The target is the ribosomal silencing factor RsfS from Alphaproteobacteria.

Target sequence: MIDVVLDSLDDAKAENTVAIDITGKSSLSDHMVVTSGRSHRHVGAVADQLMRALKDEGYGSPRVEGLPHCDWVLVDGGDVIVHIFRPEVREFYNIEKMWQAEFSDNPN

Starting binder sequence: SNLASVDMKGLDRDELWKAFVKMMEKMIPAINKIKEENAGEDEAVIEKKIEKAIGEIEEEFFREVAELKAQQ

Predicted complex (target, then binder):
Amino acid sequence: MIDVVLDSLDDAKAENTVAIDITGKSSLSDHMVVTSGRSHRHVGAVADQLMRALKDEGYGSPRVEGLPHCDWVLVDGGDVIVHIFRPEVREFYNIEKMWQAEFSDNPN
Amino acid sequence: SNLASVDMKGLDRDELWKAFVKMMEKMIPAINKIKEENAGEDEAVIEKKIEKAIGEIEEEFFREVAELKAQQ
Repeated sequence: MIDVVLDSLDDAKAENTVAIDITGKSSLSDHMVVTSGRSHRHVGAVADQLMRALKDEGYGSPRVEGLPHCDWVLVDGGDVIVHIFRPEVREFYNIEKMWQAEFSDNPN
Repeated sequence: SNLASVDMKGLDRDELWKAFVKMMEKMIPAINKIKEENAGEDEAVIEKKIEKAIGEIEEEFFREVAELKAQQ
């Protein structure tokens, strides 16, 4: 699944794609992929192309969540969850940090 | 930092997904609203206000996750 996702994002010209292995950290997925589209329209096109690619590979219809403005779109492929941001939103919220193993009550 | 350490393994996937989507739906309007209301402010002021809003929304998410753990 991850290879299909990365190939689709590259073909759709998504920008600054990051793949994170979260296996064993959450029941949501094994991988989280974070990427950007240049505009809300481009974000929507990236998501649409990804949904078609996942269906064509036999993974079924993914769940998709996006606000009416498409500033942040979620595509749930099961084993992989994809976040498609406008850069302005991604700049202020680093979703990658949520799943990193550095959560602690470190006093330093 | 004082981040709540919440184990998300073994939770109901659909409920965890719903909680996560709710968090996402709150963050985007909050960020945009702060940027619009503070357009004339220094960038550091805007960033600090956004960080505070993000922290409050994340706390709500972790509270929902804790409720899910209590039900399972």

All structures and changes in binding described here are computational predictions, and none has been checked by experiment.

The first trial makes three substitutions in the binder: Leu3Phe, Phe20Met and Glu25Leu. Leu3, in the N-terminal loop, has no steady target contact. On helix 1, Phe20 rests against target Leu74, His83, Ile95 and Met98, and Glu25 lies near the like-charged target Glu65. The predicted stability of the complex is essentially unchanged, so the starting design remains the current lead. Met20 touches target Leu74 and Trp99, while Phe3 and Leu25 find no lasting partner. Relief of charge repulsion may offset lost aromatic packing, or neither may matter much.

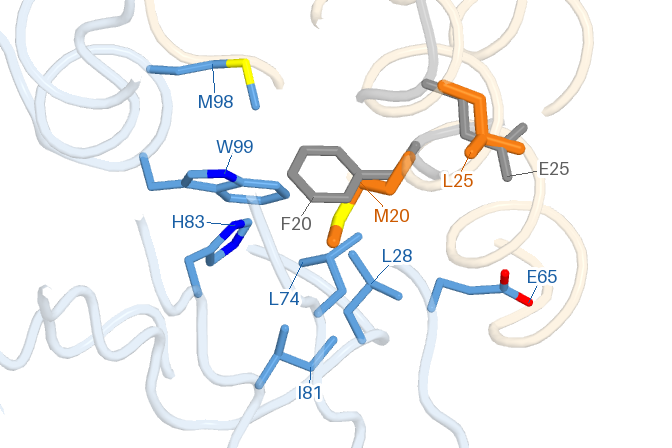
Phe20Met and Glu25Leu near target Glu65, Leu74, His83 and Trp99, with old side chains in gray, new ones in orange and target residues in blue. Here and below, any dashes link polar atoms that lie close in one sampled model; the text counts only contacts that most of the models share.

Trial 2 introduces Met8Leu and Lys9Arg in the binder's loop, where Met8 lies against target Ser26 and Trp99, and Lys9 against target Gly24. The pair is predicted to be neutral and is not kept. Leu8 has the same partners as methionine, and Arg9 extends its reach to target Lys25. Both substitutions preserve the character of the side chain, which probably explains the tolerance.

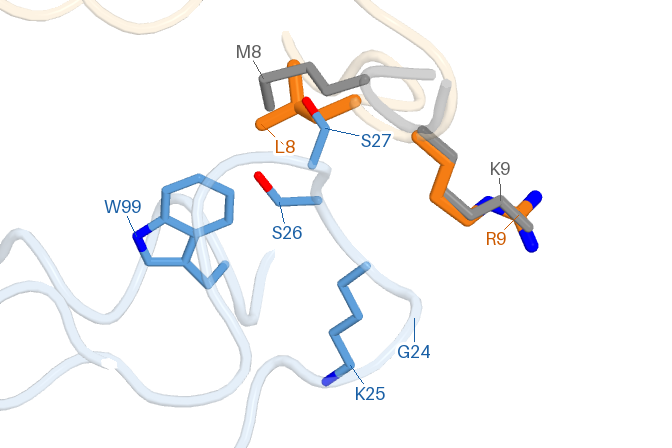
Met8Leu and Lys9Arg beside target Gly24, Lys25, Ser26 and Trp99.

Trial 3 combines Asn2Phe, at a loop position with no steady target contact, with Ile54Phe on helix 2, where isoleucine touches target Tyr93. No appreciable change in stability is predicted, and the current lead stands. Phe2 stays unengaged, while Phe54 meets both target Phe92 and Tyr93. Binder Lys35 loses its contact with that phenylalanine, so packing may simply have been redistributed.

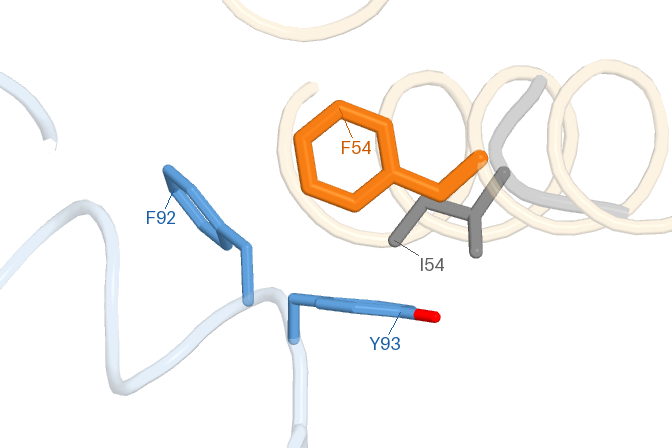
Ile54Phe with target Phe92 and Tyr93.

Trial 4 pairs Trp17Tyr with Glu47Lys. Trp17, on helix 1, covers a mixed patch of the target formed by Arg63, Glu65, Leu74, Asp76 and Ile81; Glu47, on helix 2, only grazes target Phe92. Together the substitutions are predicted to stabilize the complex greatly, and both enter the current lead. Tyr17 keeps most of the patch, exchanges target Ile81 for Leu28 and forms a hydrogen bond to target Glu65. Binder Met24 also trades contacts with target Glu65 and Leu74 for Phe85, Tyr93 and Ile95. A ring bearing a hydroxyl plausibly suits this partly hydrophobic, partly charged surface. Since Lys47 remains marginal, tyrosine is the likelier contributor, although the trial does not separate the two.

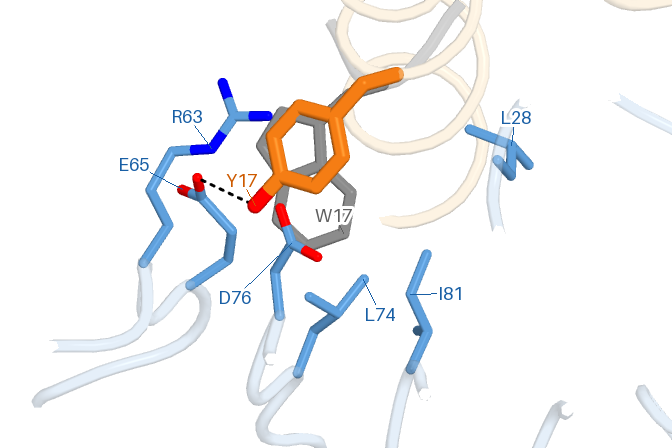
Trp17Tyr among target Leu28, Arg63, Glu65, Leu74 and Asp76.

In trial 5, Lys9His alters the loop residue beside target Gly24, and Ile50Glu replaces a helix 2 residue that leans on target Phe92. This combination is predicted to destabilize the complex and is set aside. His9 adds a backbone hydrogen bond with target Lys25, but Glu50 scarcely reaches Phe92, and binder Phe20 loses target Ile95 and Met98. Placing a carboxylate where a hydrocarbon met an aromatic ring is a plausible cause.

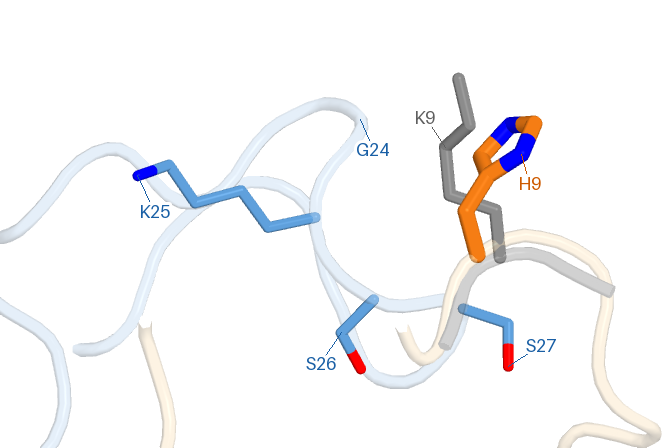
Lys9His alongside target Gly24, Lys25, Ser26 and Ser27.

Trial 6 tests Met8Lys with Phe20Met. Met8 contacts target Ser26 and Trp99, and Phe20 sits among target Leu74, His83, Ile95 and Met98. Predicted stability stays about level, and neither substitution is retained. Lys8 makes no steady contact, while Met20 settles against target Leu28, His83 and Trp99. The packing at position 8 may be dispensable, or Met20 may compensate by taking over the tryptophan contact.

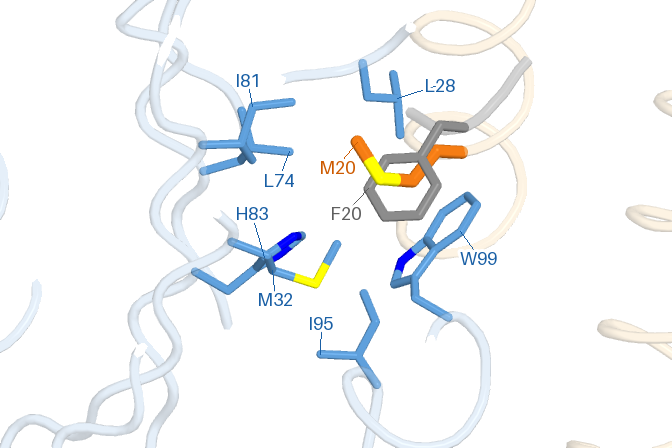
Phe20Met among target Leu28, Leu74, His83, Ile95 and Trp99.

Trial 7 makes the loop substitutions Met8Ile and Leu11Met. Met8 adjoins target Ser26 and Trp99, and Leu11 forms a backbone hydrogen bond to target Ser27. The complex is predicted to be about as stable as before, leaving the current lead in place. Both new residues reproduce the old contacts, as might be expected when one hydrophobic side chain replaces another and the hydrogen bond uses the main chain.

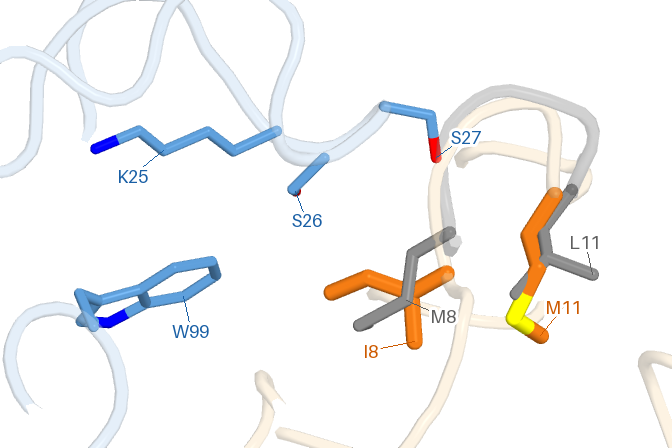
Met8Ile and Leu11Met near target Ser26, Ser27 and Trp99.

Trial 8 introduces Leu3Ser and Tyr17Val. In the current lead, Leu3 touches target Met98, while Tyr17 spans target Leu28, Arg63, Leu74 and Asp76 and hydrogen bonds to Glu65. The substitutions are predicted to destabilize the complex and are dropped. Ser3 has no steady partner, and Val17 reaches only target Arg63. Valine is probably too short to cover the patch and has no hydroxyl to offer, though the loss at position 3 may contribute.

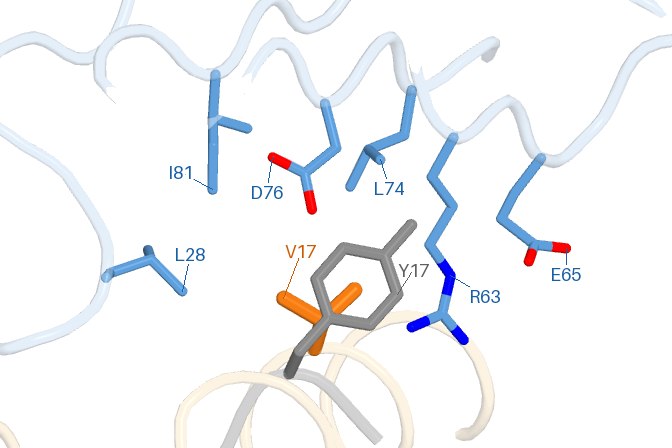
Tyr17Val with target Leu28, Arg63, Glu65, Leu74 and Asp76.

Trial 9 brings together Met8Phe, Lys47Glu and Glu58Lys. Met8 lies against target Ser26 and Trp99; on helix 2, Lys47 skims target Phe92 and Glu58 hydrogen bonds to target Tyr93. The set is predicted to stabilize the complex, and this variant becomes the current lead. Phe8 adds a contact with target Glu102, and Glu47 sits more fully against Phe92. Lys58 hydrogen bonds to the backbone of target Tyr93 and lies along target Met98, while the backbone of binder Met24 gains a hydrogen bond to the same tyrosine. Lysine may suit this site because its amine can meet a carbonyl while its long stem covers methionine, but this trial alone cannot assign the credit.

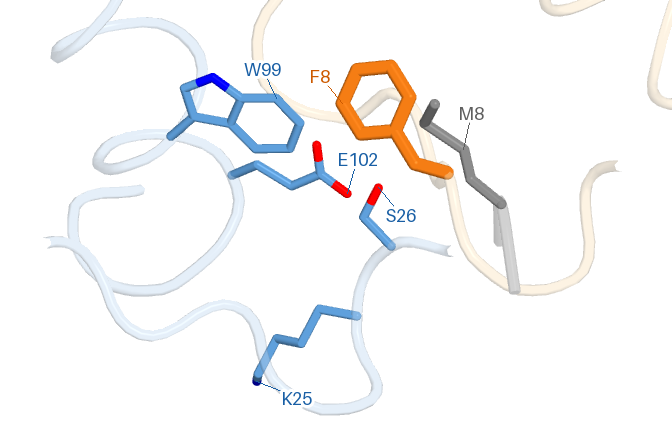
Met8Phe beside target Ser26, Trp99 and Glu102.

Trial 10 changes helix 2 with Glu47Lys and Ile54His. Glu47 contacts target Phe92, and Ile54 now only brushes target Phe92 and Tyr93. The prediction is a destabilized complex, so the current lead is unchanged. His54 touches both rings and hydrogen bonds to the Phe92 backbone, while Lys47 makes little contact. Elsewhere, binder Ile28 loses target Val89 and binder Phe61 loses target Met98. The new hydrogen bond may not repay the disturbed packing and the cost of removing water from histidine.

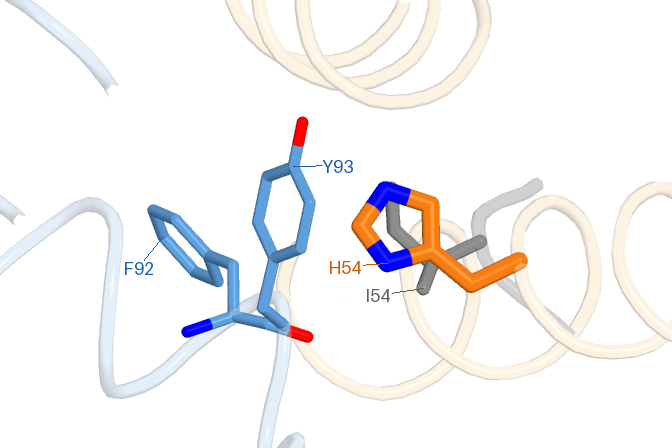
Ile54His next to target Phe92 and Tyr93.

Trial 11 combines Leu11Asn, at the loop residue whose backbone bonds to target Ser27, with Ile50Met, at the helix 2 contact with target Phe92. These are predicted to destabilize the complex severely and are discarded. Both local contacts survive and so do not explain the size of the effect. However, binder Ile31 loses target Phe92, and binder Lys35 loses a salt bridge to target Glu88, suggesting an indirect disturbance around the phenylalanine.

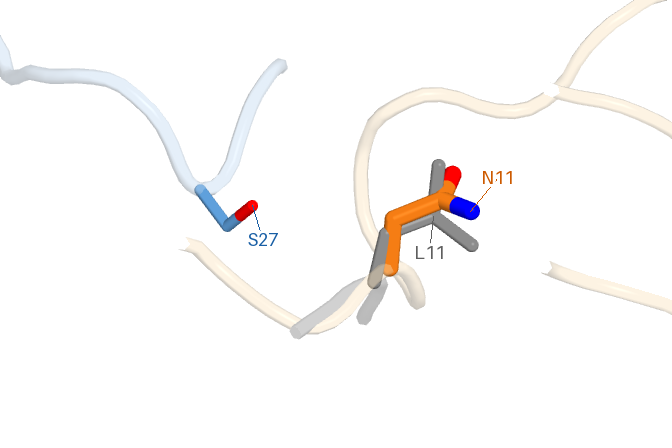
Leu11Asn with target Ser27.

Trial 12 makes Ile28Met and Phe62Met. Ile28, on helix 1, touches target Asp71, Val89 and Tyr93 and has a backbone hydrogen bond to that tyrosine; Phe62, on helix 2, meets target Met98. The predicted effect is neutral, and the variant is not adopted. Met28 preserves all of isoleucine's interactions. Met62 lets go of target Met98, but binder Leu3 now touches it, perhaps making up the difference.

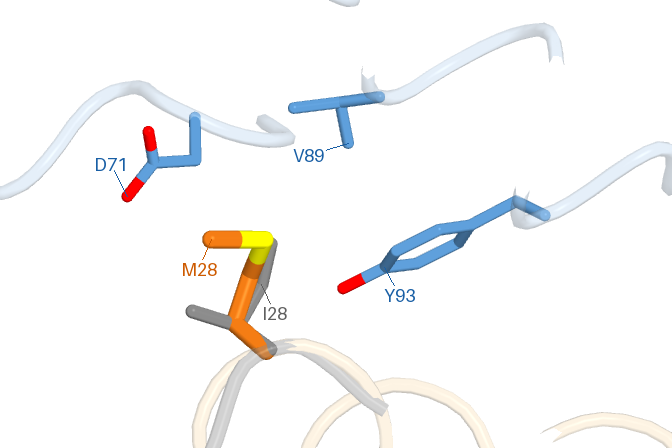
Ile28Met among target Asp71, Val89 and Tyr93.

Trial 13 introduces Ile31Leu and Lys35Gln on helix 1, together with Ile50Met. Both isoleucines rest on target Phe92, and Lys35 forms the salt bridge to target Glu88. The three are predicted to destabilize the complex, and none is kept. Leu31 and Met50 still reach the ring, but uncharged Gln35 has no steady contact. Both variants containing Met50 thus lose the salt bridge, and either that loss or a poorer fit around the ring could be responsible.

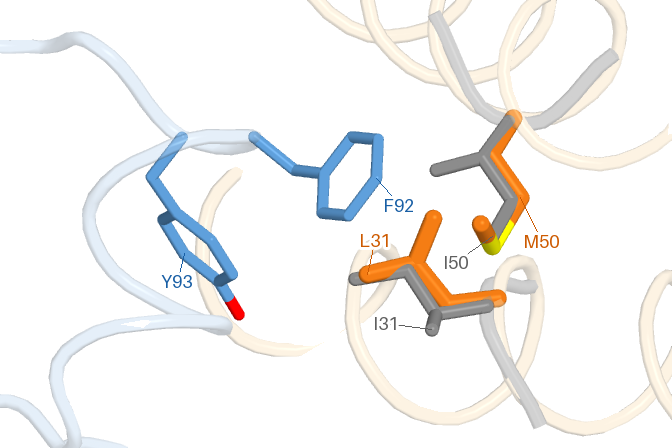
Ile31Leu and Ile50Met near target Phe92 and Tyr93.

Trial 14 applies Phe8Met and Glu47Lys. Phe8 contacts target Ser26, Trp99 and Glu102, and Glu47 contacts target Phe92. The pair is predicted to stabilize the complex and passes into the current lead. Met8 gives up Glu102, Lys47 hardly meets Phe92, and binder Ile31 gains target Tyr93, so the contacts offer little explanation. The comparison with trial 4 is more informative: this design differs from that one only by Glu58Lys and is separated from it by two successive improvements, which supports a predicted benefit from Lys58 itself.

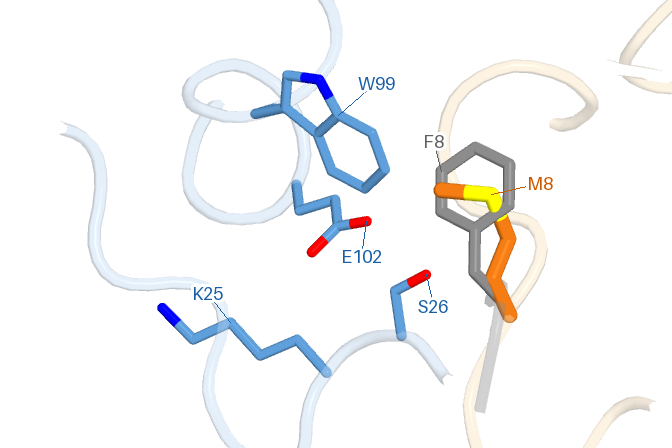
Phe8Met beside target Ser26, Trp99 and Glu102.

Trial 15 reverses two charges with Glu25Lys and Lys58Glu. Glu25 touches target Trp72 and lies near target Glu65, while Lys58 engages target Met98 and the backbone of Tyr93. A large destabilization of the complex is predicted, and the current lead is retained. Lys25 forms a salt bridge to target Glu65, but binder Tyr17 loses its hydrogen bond to that carboxylate. Glu58 makes only glancing contacts, and the backbones of binder Met24 and Ile28 lose their bonds to target Tyr93. Removing Lys58 probably accounts for part of the effect, and Lys25 may also compete with Tyr17 for its partner.

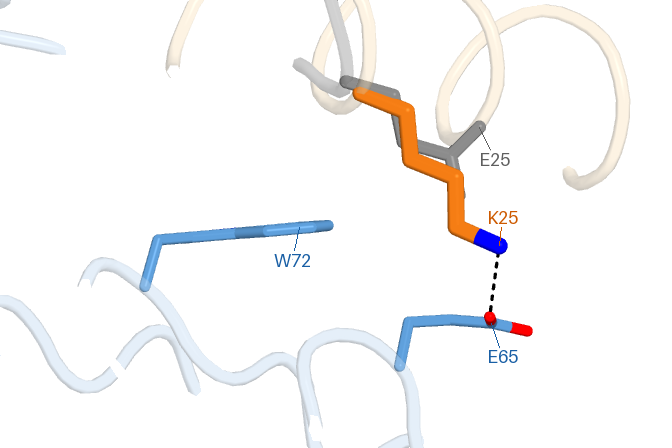
Glu25Lys with target Glu65 and Trp72.

Trial 16 combines Leu11Tyr, Met23Trp and Ile50Val. Leu11 bonds through its backbone to target Ser27, Met23 on helix 1 touches target Met98, and Ile50 touches target Phe92. The substitutions are predicted to destabilize the complex strongly and are not carried forward. Each new residue keeps its predecessor's partner, yet binder Lys58 loses target Met98 and binder Ile28 loses its backbone bond to target Tyr93. The bulky tryptophan may crowd out Lys58, although positions 11 and 50 were also both changed in the similarly unfavorable trial 11.

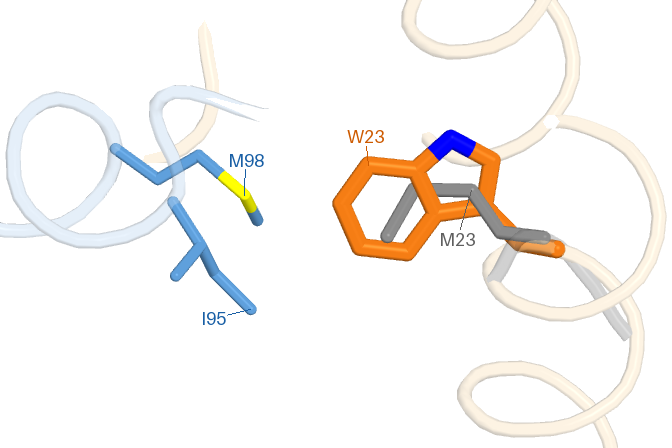
Met23Trp near target Ile95 and Met98.

Trial 17 alters one face of helix 1 with Met24Lys, Ile28Val and Ile31Phe. Met24 nestles among target Trp72, Phe85, Tyr93 and Ile95; Ile28 meets target Asp71, Val89 and Tyr93; and Ile31 meets target Phe92 and Tyr93. The complex is predicted to be greatly destabilized, and the variant is rejected. Lys24 retains only target Trp72, bonding to its backbone, and Val28 makes little contact, although Phe31 adds target Val89. The whole binder shifts, and its Leu11 and Arg13 lose hydrogen bonds to target Ser27 and Leu28, respectively. A charge introduced into a hydrophobic pocket is a likely cause, possibly compounded by the size changes at the other two positions.

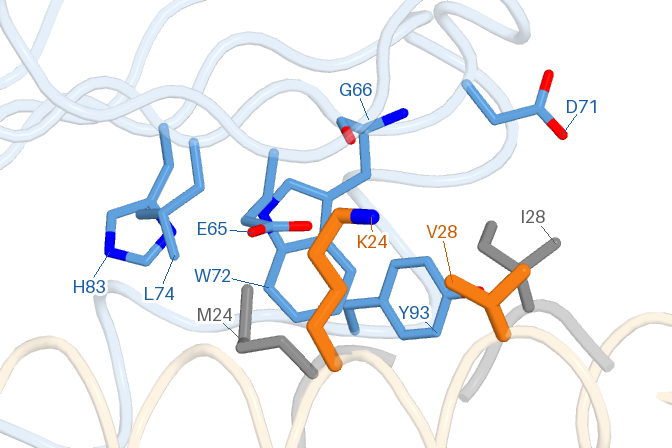
Met24Lys and Ile28Val among target Asp71, Trp72, Leu74 and Tyr93.

The best design overall comes from trial 14. It carries Trp17Tyr, Glu47Lys and Glu58Lys and is predicted to form a much more stable complex than the starting binder.

Final binder sequence: SNLASVDMKGLDRDELYKAFVKMMEKMIPAINKIKEENAGEDEAVIKKKIEKAIGEIKEEFFREVAELKAQQ

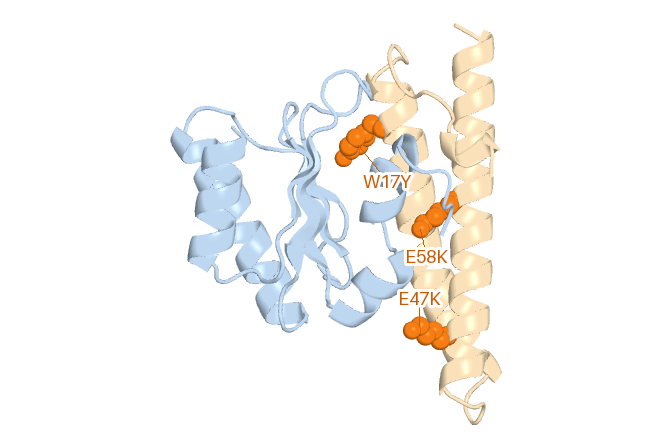
The final complex, with the target in pale blue, the binder in pale orange and the side chains from Trp17Tyr, Glu47Lys and Glu58Lys as orange spheres.

Against RsfS, the predictions favor a hydrophobic helix face bordered by well-placed polar groups. Binder positions 20, 24, 28 and 31 supply nonpolar side chains to a target surface that includes Leu74, Phe85, Val89, Phe92, Tyr93 and Ile95, with methionine tolerated at 20 and 28. Tyrosine is favored at 17, where it covers a mixed patch and bonds to target Glu65, and lysine at 58, where it reaches target Met98 and the Tyr93 backbone. The best design also has salt bridges from binder Arg13 and Lys35 to target Asp76 and Glu88, respectively. Binder position 8 accepts varied side chains, and position 47 shows no consistent preference.

The predictions favor keeping binder Leu11 and Ile50, since every variant that replaced Ile50, or put asparagine or tyrosine at 11, fared worse. They also argue against a small residue at 17, tryptophan at 23, a charge at 24, histidine at 54 and an acid at 58, although most of these cautions rest on substitutions made in combination. An added hydrogen bond or salt bridge is not enough for a predicted gain and must be weighed against the contacts lost around it.